# Changes to a nanobody against a PIN domain protein

The target was a PIN domain-containing protein from Streptomycetaceae.

Target sequence: MKVVVYDTGMLMALVSQDRRAHTLHKGFVAAGGHQPIVPGPALSQAWRTSPKTAYAWKRLLADVVVYPGARTRVITDQVPRCLSCAGGMTIESWKTIGDMIGTAALPPKKRPDPVDVLAVFVAAAHGGGSVLTSDADDIEAYAATLSGVDVAAVRI

Starting nanobody, numbered sequentially: QVQLVESGGGLVQPGGSLRLSCVDSRSLSGTLRMNWYRQAPGKERELVAALLYNGNTEYADSVKGRFTISRDNAKNTVYLQMRDLKPEDTAVYYCNLARAIGAGSGPWGQGTQVTVSS

Here is the predicted structure of the unmutated complex.
């Protein structure tokens, strides 16, 4: 099952009512299948308490799964939990992210972003998909550390 | 180039069992997801079973309760134990490992043929 994962830039764009980001999000929600996935640390990077954005955040968080987590938008006895999302991270999976960081081919002097690497990891752990990002080149560099699975960047 | 070798297929009667093996020359360390796919003639390749980095498993509905995916890290091997085989299980079976620190390509092996026939 191909999934979509949002990085911090996508969250910021959605909360700021960016037209392209919003159009993409509506499309992904309407298509059914796995809800869009938000890595927890990406949420931490983007979230700020503000009356101006509170409604946008409420609507967005109702549409997505925050990874790791078992909650889906609609929970019934006929809608199974995503076992990939519910399983969470282990010491070995954090070490794997460290190895991806260490081997990514980034431009000289550019620091890797572990949160974006986690987004790629999450997509790969679900069997592949896309990361919606403002920094597609970095996402592609992280995805290139993988074999046996396709993870693509979608620039917003 | 990563080379995956599937084995263990064969001709078996309905109700029979087979255990497929997938051997990788590299350690299974750093594997995010281990998959078995199958492709029957004229059909698209479909996911049959997956073993995730966190130990969770996923199965296609058509094989739940009959197939079990597992791994042996000491042997760098992923298994698919198939029981109560049916004619509709006839296909070429492929394994696939999603790994960190790889060549970036995800080549398929040759697969192993499973034929369930009287």

All structures and binding effects described here were predicted computationally rather than measured.

## 1. Leu32Ile, Tyr53Phe, Arg99Tyr

In CDR1, Leu32 lay against the target's Thr96, Phe121, Ala124 and Leu146. In CDR2, Tyr53 hydrogen-bonded to target Tyr67 and Gly88, while Arg99 in CDR3 paired backbones with target Ser147.

The mutant was predicted to bind much more tightly and became the parent. Ile32 and Phe53 both met target Phe121 and Ala125, Tyr99 kept the backbone pairing, and binder Asn54 and Ala100 gained hydrogen bonds. The lost hydroxyl seemed dispensable, though no single change could be credited.

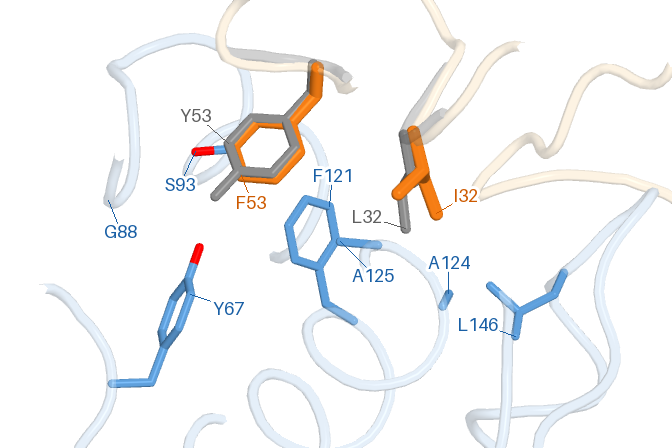
Tyr53Phe and Leu32Ile, with old side chains gray, new ones orange and target residues, including Tyr67 and Phe121, blue. Each close-up shows one of several predicted models, with close polar atoms joined by dashes; the text follows the consensus of the predictions, so the two can differ.

## 2. Ile32Thr, Thr57Pro

Ile32 rested on target Phe121, Ala124 and Ala125, while Thr57 grazed target Leu83. The predicted effect was strongly negative, and the parent stayed. No reliable binding pose emerged. Threonine may have been too polar for that hydrophobic patch, or proline may have distorted CDR2.

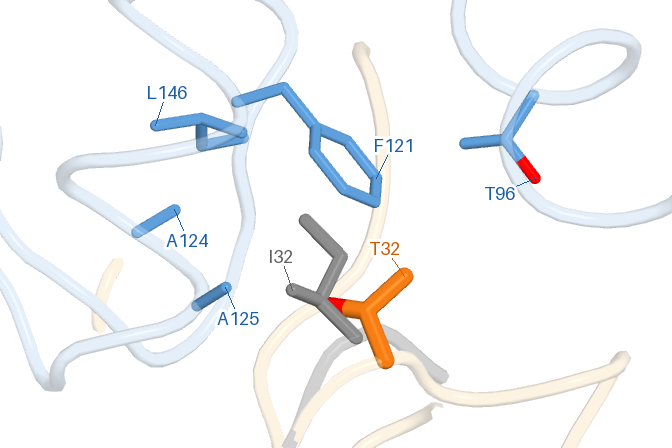
Ile32Thr laid onto the parent's pose, near target Phe121, Ala124 and Ala125.

## 3. Leu97Ile, Ile101Arg, Ala103Leu

Leu97 skimmed target Ser147 and Gly148, Ile101 lay on target Asp99, Met100 and Thr103, and Ala103 had no steady partner. Predicted binding hardly changed, so the parent was kept. Arg101 formed a salt bridge with target Asp99 but gave up the other two packing contacts, perhaps an even trade. Ile97 and Leu103 made only marginal contact.

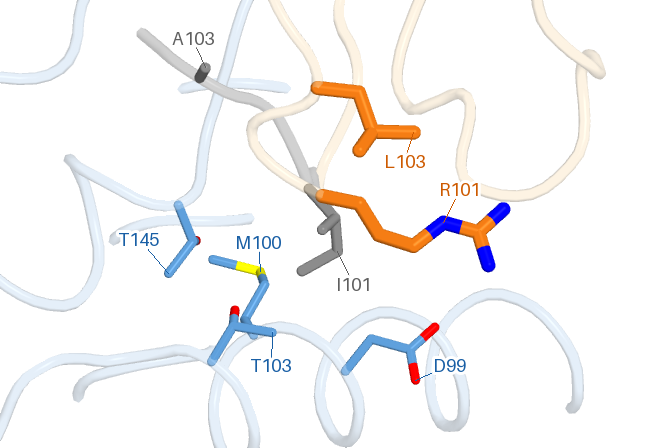
Ile101Arg and Ala103Leu with target Asp99, Met100, Thr103 and Thr145.

## 4. Ile32Leu, Leu52Thr, Gly106Asp

Ile32 sat on the target's Phe121 patch, Leu52 touched target Ser84, and Gly106 lacked a stable contact. This was a comparable predicted binder and was not adopted. Leu32 reached the same partners, suggesting that either isomer suited the patch. Thr52 made only glancing contact, and Asp106 found no partner.

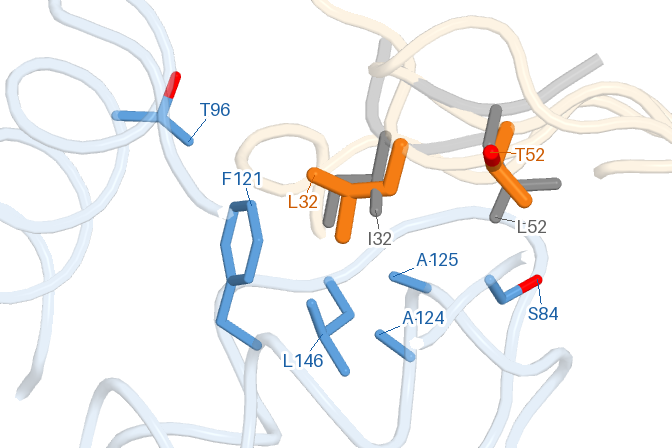
Ile32Leu and Leu52Thr near target Ser84, Phe121 and Ala125.

## 5. Leu52Ile, Phe53Ile

Leu52 leaned on target Ser84, and Phe53 on target Met89, Ser93, Phe121 and Ala125. The predicted effect was positive, and both changes were carried forward.

Ile52 only brushed the surface, while Ile53 met target Glu92 and Phe121. Binder Ile32 now reached target Thr96, and binder Asn54 bonded to the backbone of target Ser84. A smaller residue at 53 may have let its neighbours settle closer.

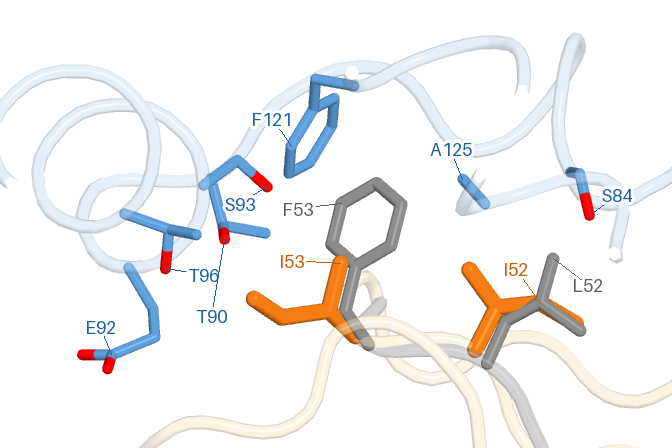
Phe53Ile and Leu52Ile with target Ser84, Glu92 and Phe121.

## 6. Thr57Val, Ile101Tyr

Thr57 lay at the edge of target Leu83, and Ile101 covered Asp99, Met100 and Thr103 on a target helix. Predicted to bind more weakly, the mutant was dropped. Val57 remained peripheral, but Tyr101 missed target Met100, and binder Gly102 lost its backbone bond to target Thr145. The ring probably fitted the helix less well.

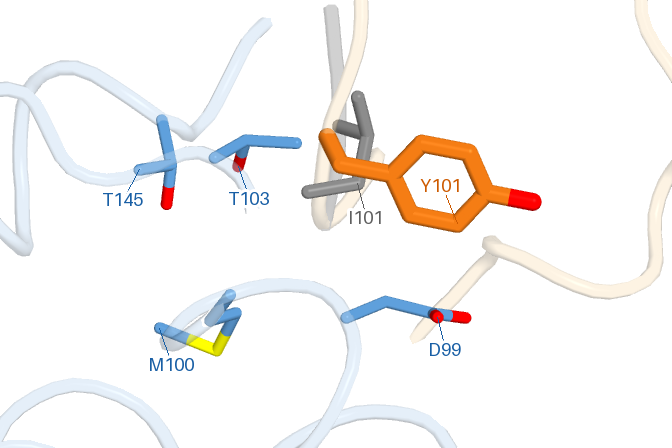
Ile101Tyr beside target Asp99, Met100, Thr103 and Thr145.

## 7. Ser29Asp, Ala100Gly

Ser29 grazed target Glu92. Ala100 touched target Met100 and bonded through its backbone to target Thr145. The predicted effect was about neutral, leaving the parent in place. Asp29 had no steady contact, and Gly100 lost the packing but kept the bond, so the alanine methyl appeared to contribute little.

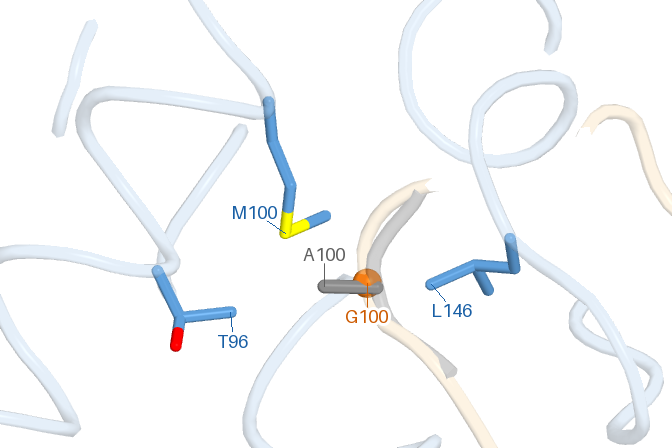
Ala100Gly near target Thr96, Met100 and Leu146.

## 8. Asn56Ser, Gly106Asp

Asn56 lay against target Leu83 and hydrogen-bonded to its backbone, while Gly106 just reached target Ser147. The mutant was a better predicted binder and became the parent.

Ser56 kept the packing without the bond, and Asp106 merely skirted target Gly148, so the contacts did not explain the gain. Gly106Asp had brought no evident benefit in mutant 4, which tentatively pointed to serine.

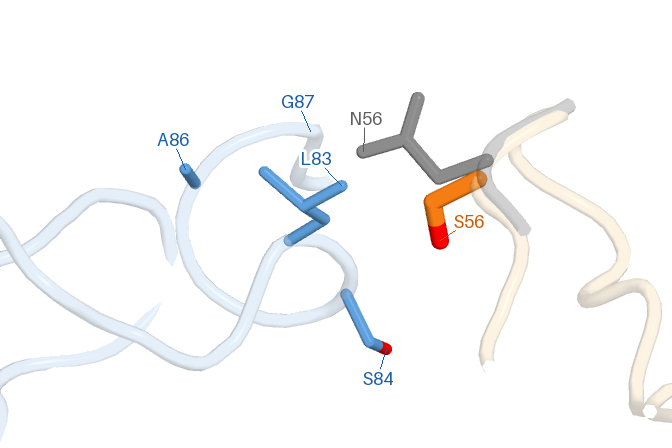
Asn56Ser beside target Leu83, Ser84, Ala86 and Gly87.

## 9. Asn96Tyr, Asp106Asn

Asn96 hydrogen-bonded to the backbone of target Gly148, which Asp106 touched lightly. The mutant was predicted to bind about as tightly, and the parent stood. Both new side chains pressed against that glycine, and binder Arg71 gained a salt bridge to target Glu92, possibly offsetting the lost bond.

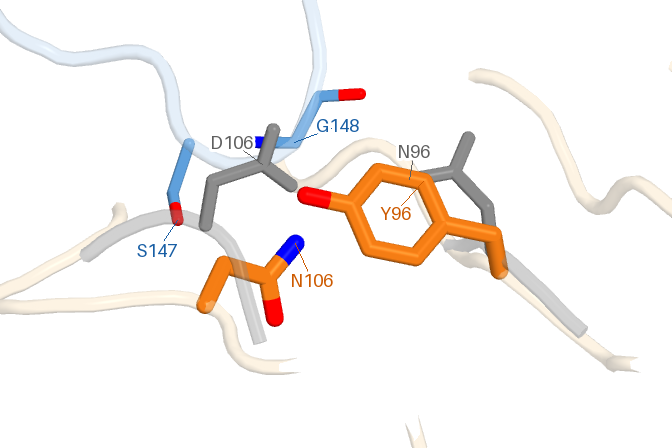
Asp106Asn and Asn96Tyr with target Ser147 and Gly148.

## 10. Ile52Arg, Ala100Pro

Ile52 brushed target Ser84 and Ala125, while Ala100 engaged target Met100 and Thr145. This far poorer predicted binder was discarded. It could not be placed confidently on the target. Proline, rigid and lacking an amide hydrogen, may have disrupted CDR3's backbone bonding, or arginine may have crowded the CDR2 contact.

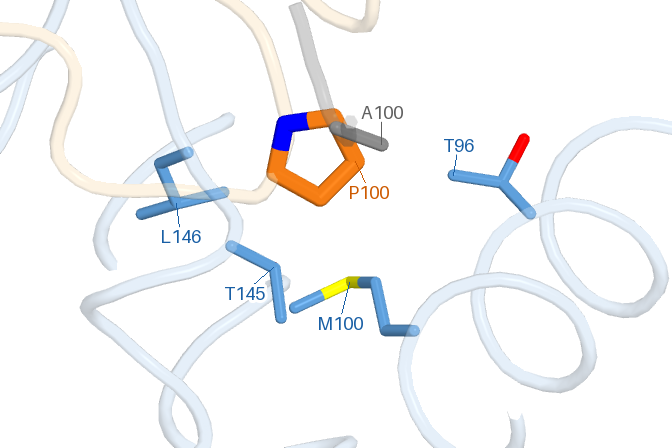
Ala100Pro laid onto the parent's pose, near target Met100 and Thr145.

## 11. Ser56Arg, Tyr99Arg

Ser56 touched target Leu83, and Tyr99 paired backbones with target Ser147. The predicted effect was negative, so neither change was kept.

Arg56 added contact with target Gly87, and Arg99 preserved the pairing. However, binder Ala100 lost its bond to target Thr145, and binder Ile101 left target Met100. Tyrosine may therefore have helped by shaping the loop.

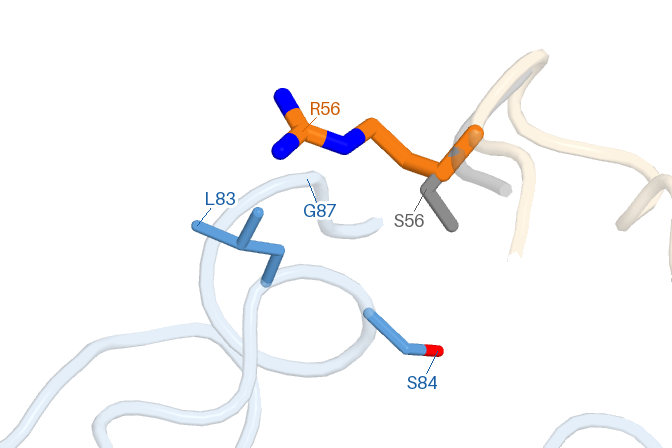
Ser56Arg near target Leu83, Ser84 and Gly87.

## 12. Ala100Ser, Asp106Gly

Ala100 contacted target Met100 and Thr145, and Asp106 sat at the fringe of target Gly148. The mutant was predicted to bind much more weakly and was set aside.

Ser100 met target Thr96 instead, and binder Ile101 lost target Met100 and Thr103. Since earlier parents had carried Gly106, a hydroxyl beside the methionine seemed the likelier cause, though it was not tested alone.

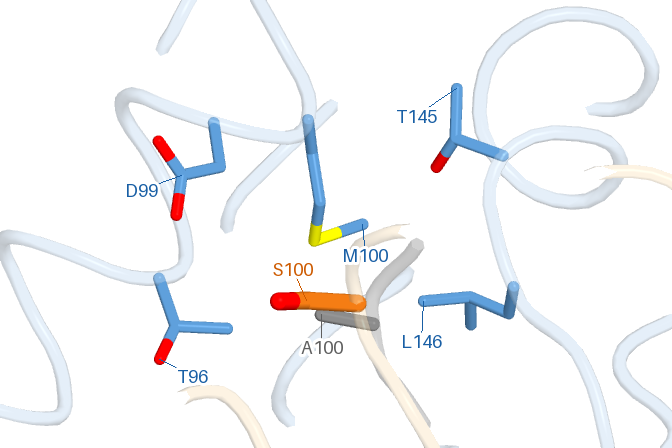
Ala100Ser with target Thr96, Met100 and Thr145.

## 13. Asn54Tyr, Tyr99Ser

Asn54 lay on target Gly87 and bonded to the target backbone at Ser84 and Gly88. Tyr99 paired with target Ser147. The result was a poorer predicted binder, and the parent remained.

Tyr54 spread onto target Tyr67, Phe121 and Ala125, and Ser99 kept the pairing. Yet binder Ser56 left target Leu83, and CDR3 lost the same contacts as in mutant 11, again hinting at a supporting role for Tyr99.

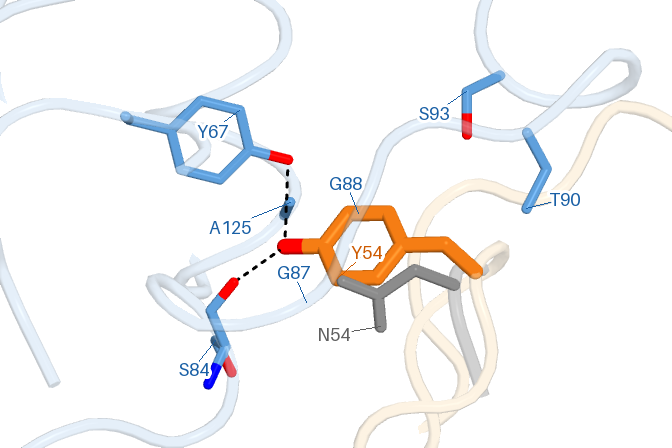
Asn54Tyr among target Tyr67, Ser84, Gly87 and Gly88.

## 14. Ser56Asn, Ala100Gly, Ser105Tyr

Ser56 rested on target Leu83 and Ala100 on target Met100, while Ser105 had no regular partner. The predicted effect was negative, and the changes were dropped.

Asn56 regained its bond to the target backbone, Gly100 lost its packing, and Tyr105 grazed target Ser147. Because mutant 7 had tolerated Gly100, this fitted a preference for Ser56 without proving it.

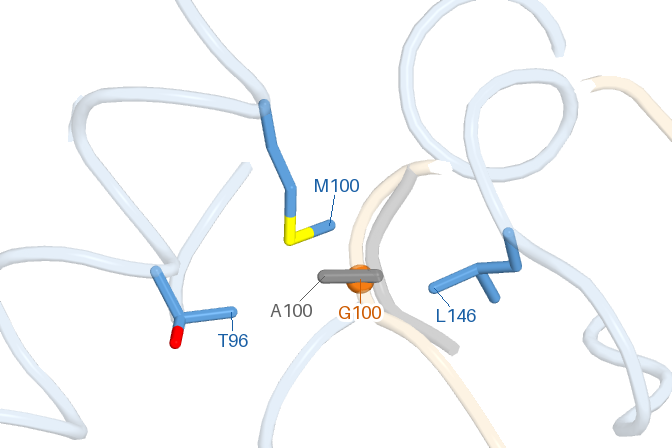
Ala100Gly beside target Thr96, Met100 and Leu146.

## 15. Ser29Ala, Arg33Gln, Tyr99His

Arg33 bonded to the backbone of target Ala125 and ran along target His126 and Gly127. Ser29 skimmed target Glu92, and Tyr99 paired with target Ser147. Predicted to bind far more weakly, this mutant was not kept.

Gln33 made only a bond to the backbone of target Gly127, Ala29 had no steady contact, and His99 kept the pairing. Losing arginine's long reach was a plausible cause, although the other changes may have contributed.

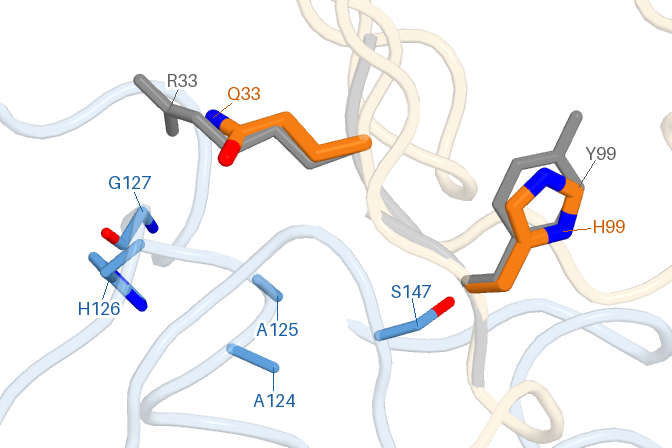
Arg33Gln and Tyr99His with target Ala125, His126, Gly127 and Ser147.

## 16. Asn54Asp, Ala100Asp

Asn54 bridged the backbones of target Ser84 and Gly88, and Ala100 sat against target Met100. The mutant was a poorer predicted binder, so the parent stayed.

Asp54, lacking asparagine's side-chain donor, retained only the bond to target Gly88. Asp100 came close to the target's Asp99, where repulsion between like charges probably hurt.

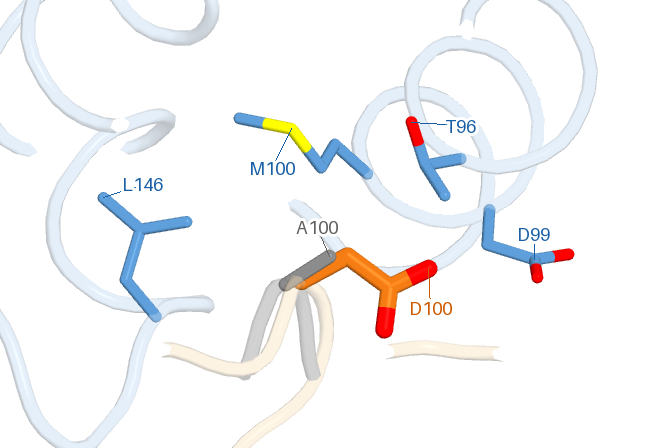
Ala100Asp near target Thr96, Asp99 and Met100.

## The final design and what the target favored

Mutant 8 was the best overall, with a confidently modelled interface and far tighter predicted binding than the start. It carried Leu32Ile, Leu52Ile, Tyr53Ile, Asn56Ser, Arg99Tyr and Gly106Asp.

Final sequence: QVQLVESGGGLVQPGGSLRLSCVDSRSLSGTIRMNWYRQAPGKERELVAALIINGSTEYADSVKGRFTISRDNAKNTVYLQMRDLKPEDTAVYYCNLAYAIGAGSDPWGQGTQVTVSS

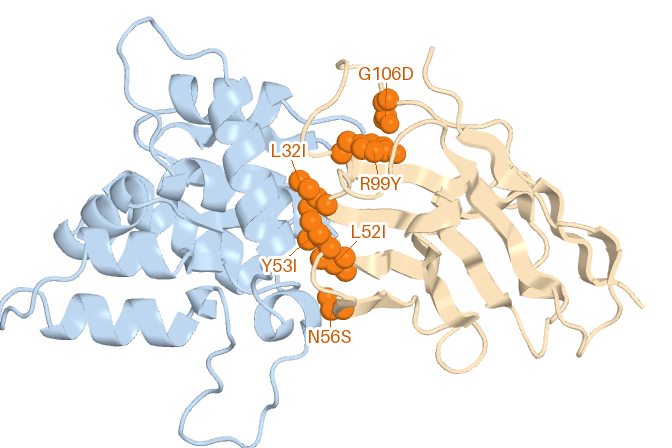
The final complex, with the target pale blue, the binder pale orange and side chains that differ from the start as orange spheres.

Because changes always came in groups, the preferences at single positions remained inferences. The predictions favored aliphatic residues at binder positions 32 and 53 around target Phe121, with binder Arg33 reaching along target residues 125 to 127. In CDR2, they also favored the amide of Asn54 for bonding to the target backbone and a small Ser56 against target Leu83.

CDR3 held the target's 145 to 149 segment largely through backbone hydrogen bonds from binder positions 99, 100 and 102, supported by Asn96 and Ala98. Here the predictions favored tyrosine at 99, alanine or glycine at 100, and isoleucine at 101 against the target helix, with arginine tolerated there.

Weaker predicted binding accompanied threonine at binder position 32, glutamine at 33, arginine at 52, tyrosine at 54 or 101, aspartate at 54 or 100, serine at 100, and proline at 57 or 100. Extra side-chain contacts did not reliably help, and the predictions generally favored residues that left the neighbouring loop contacts intact.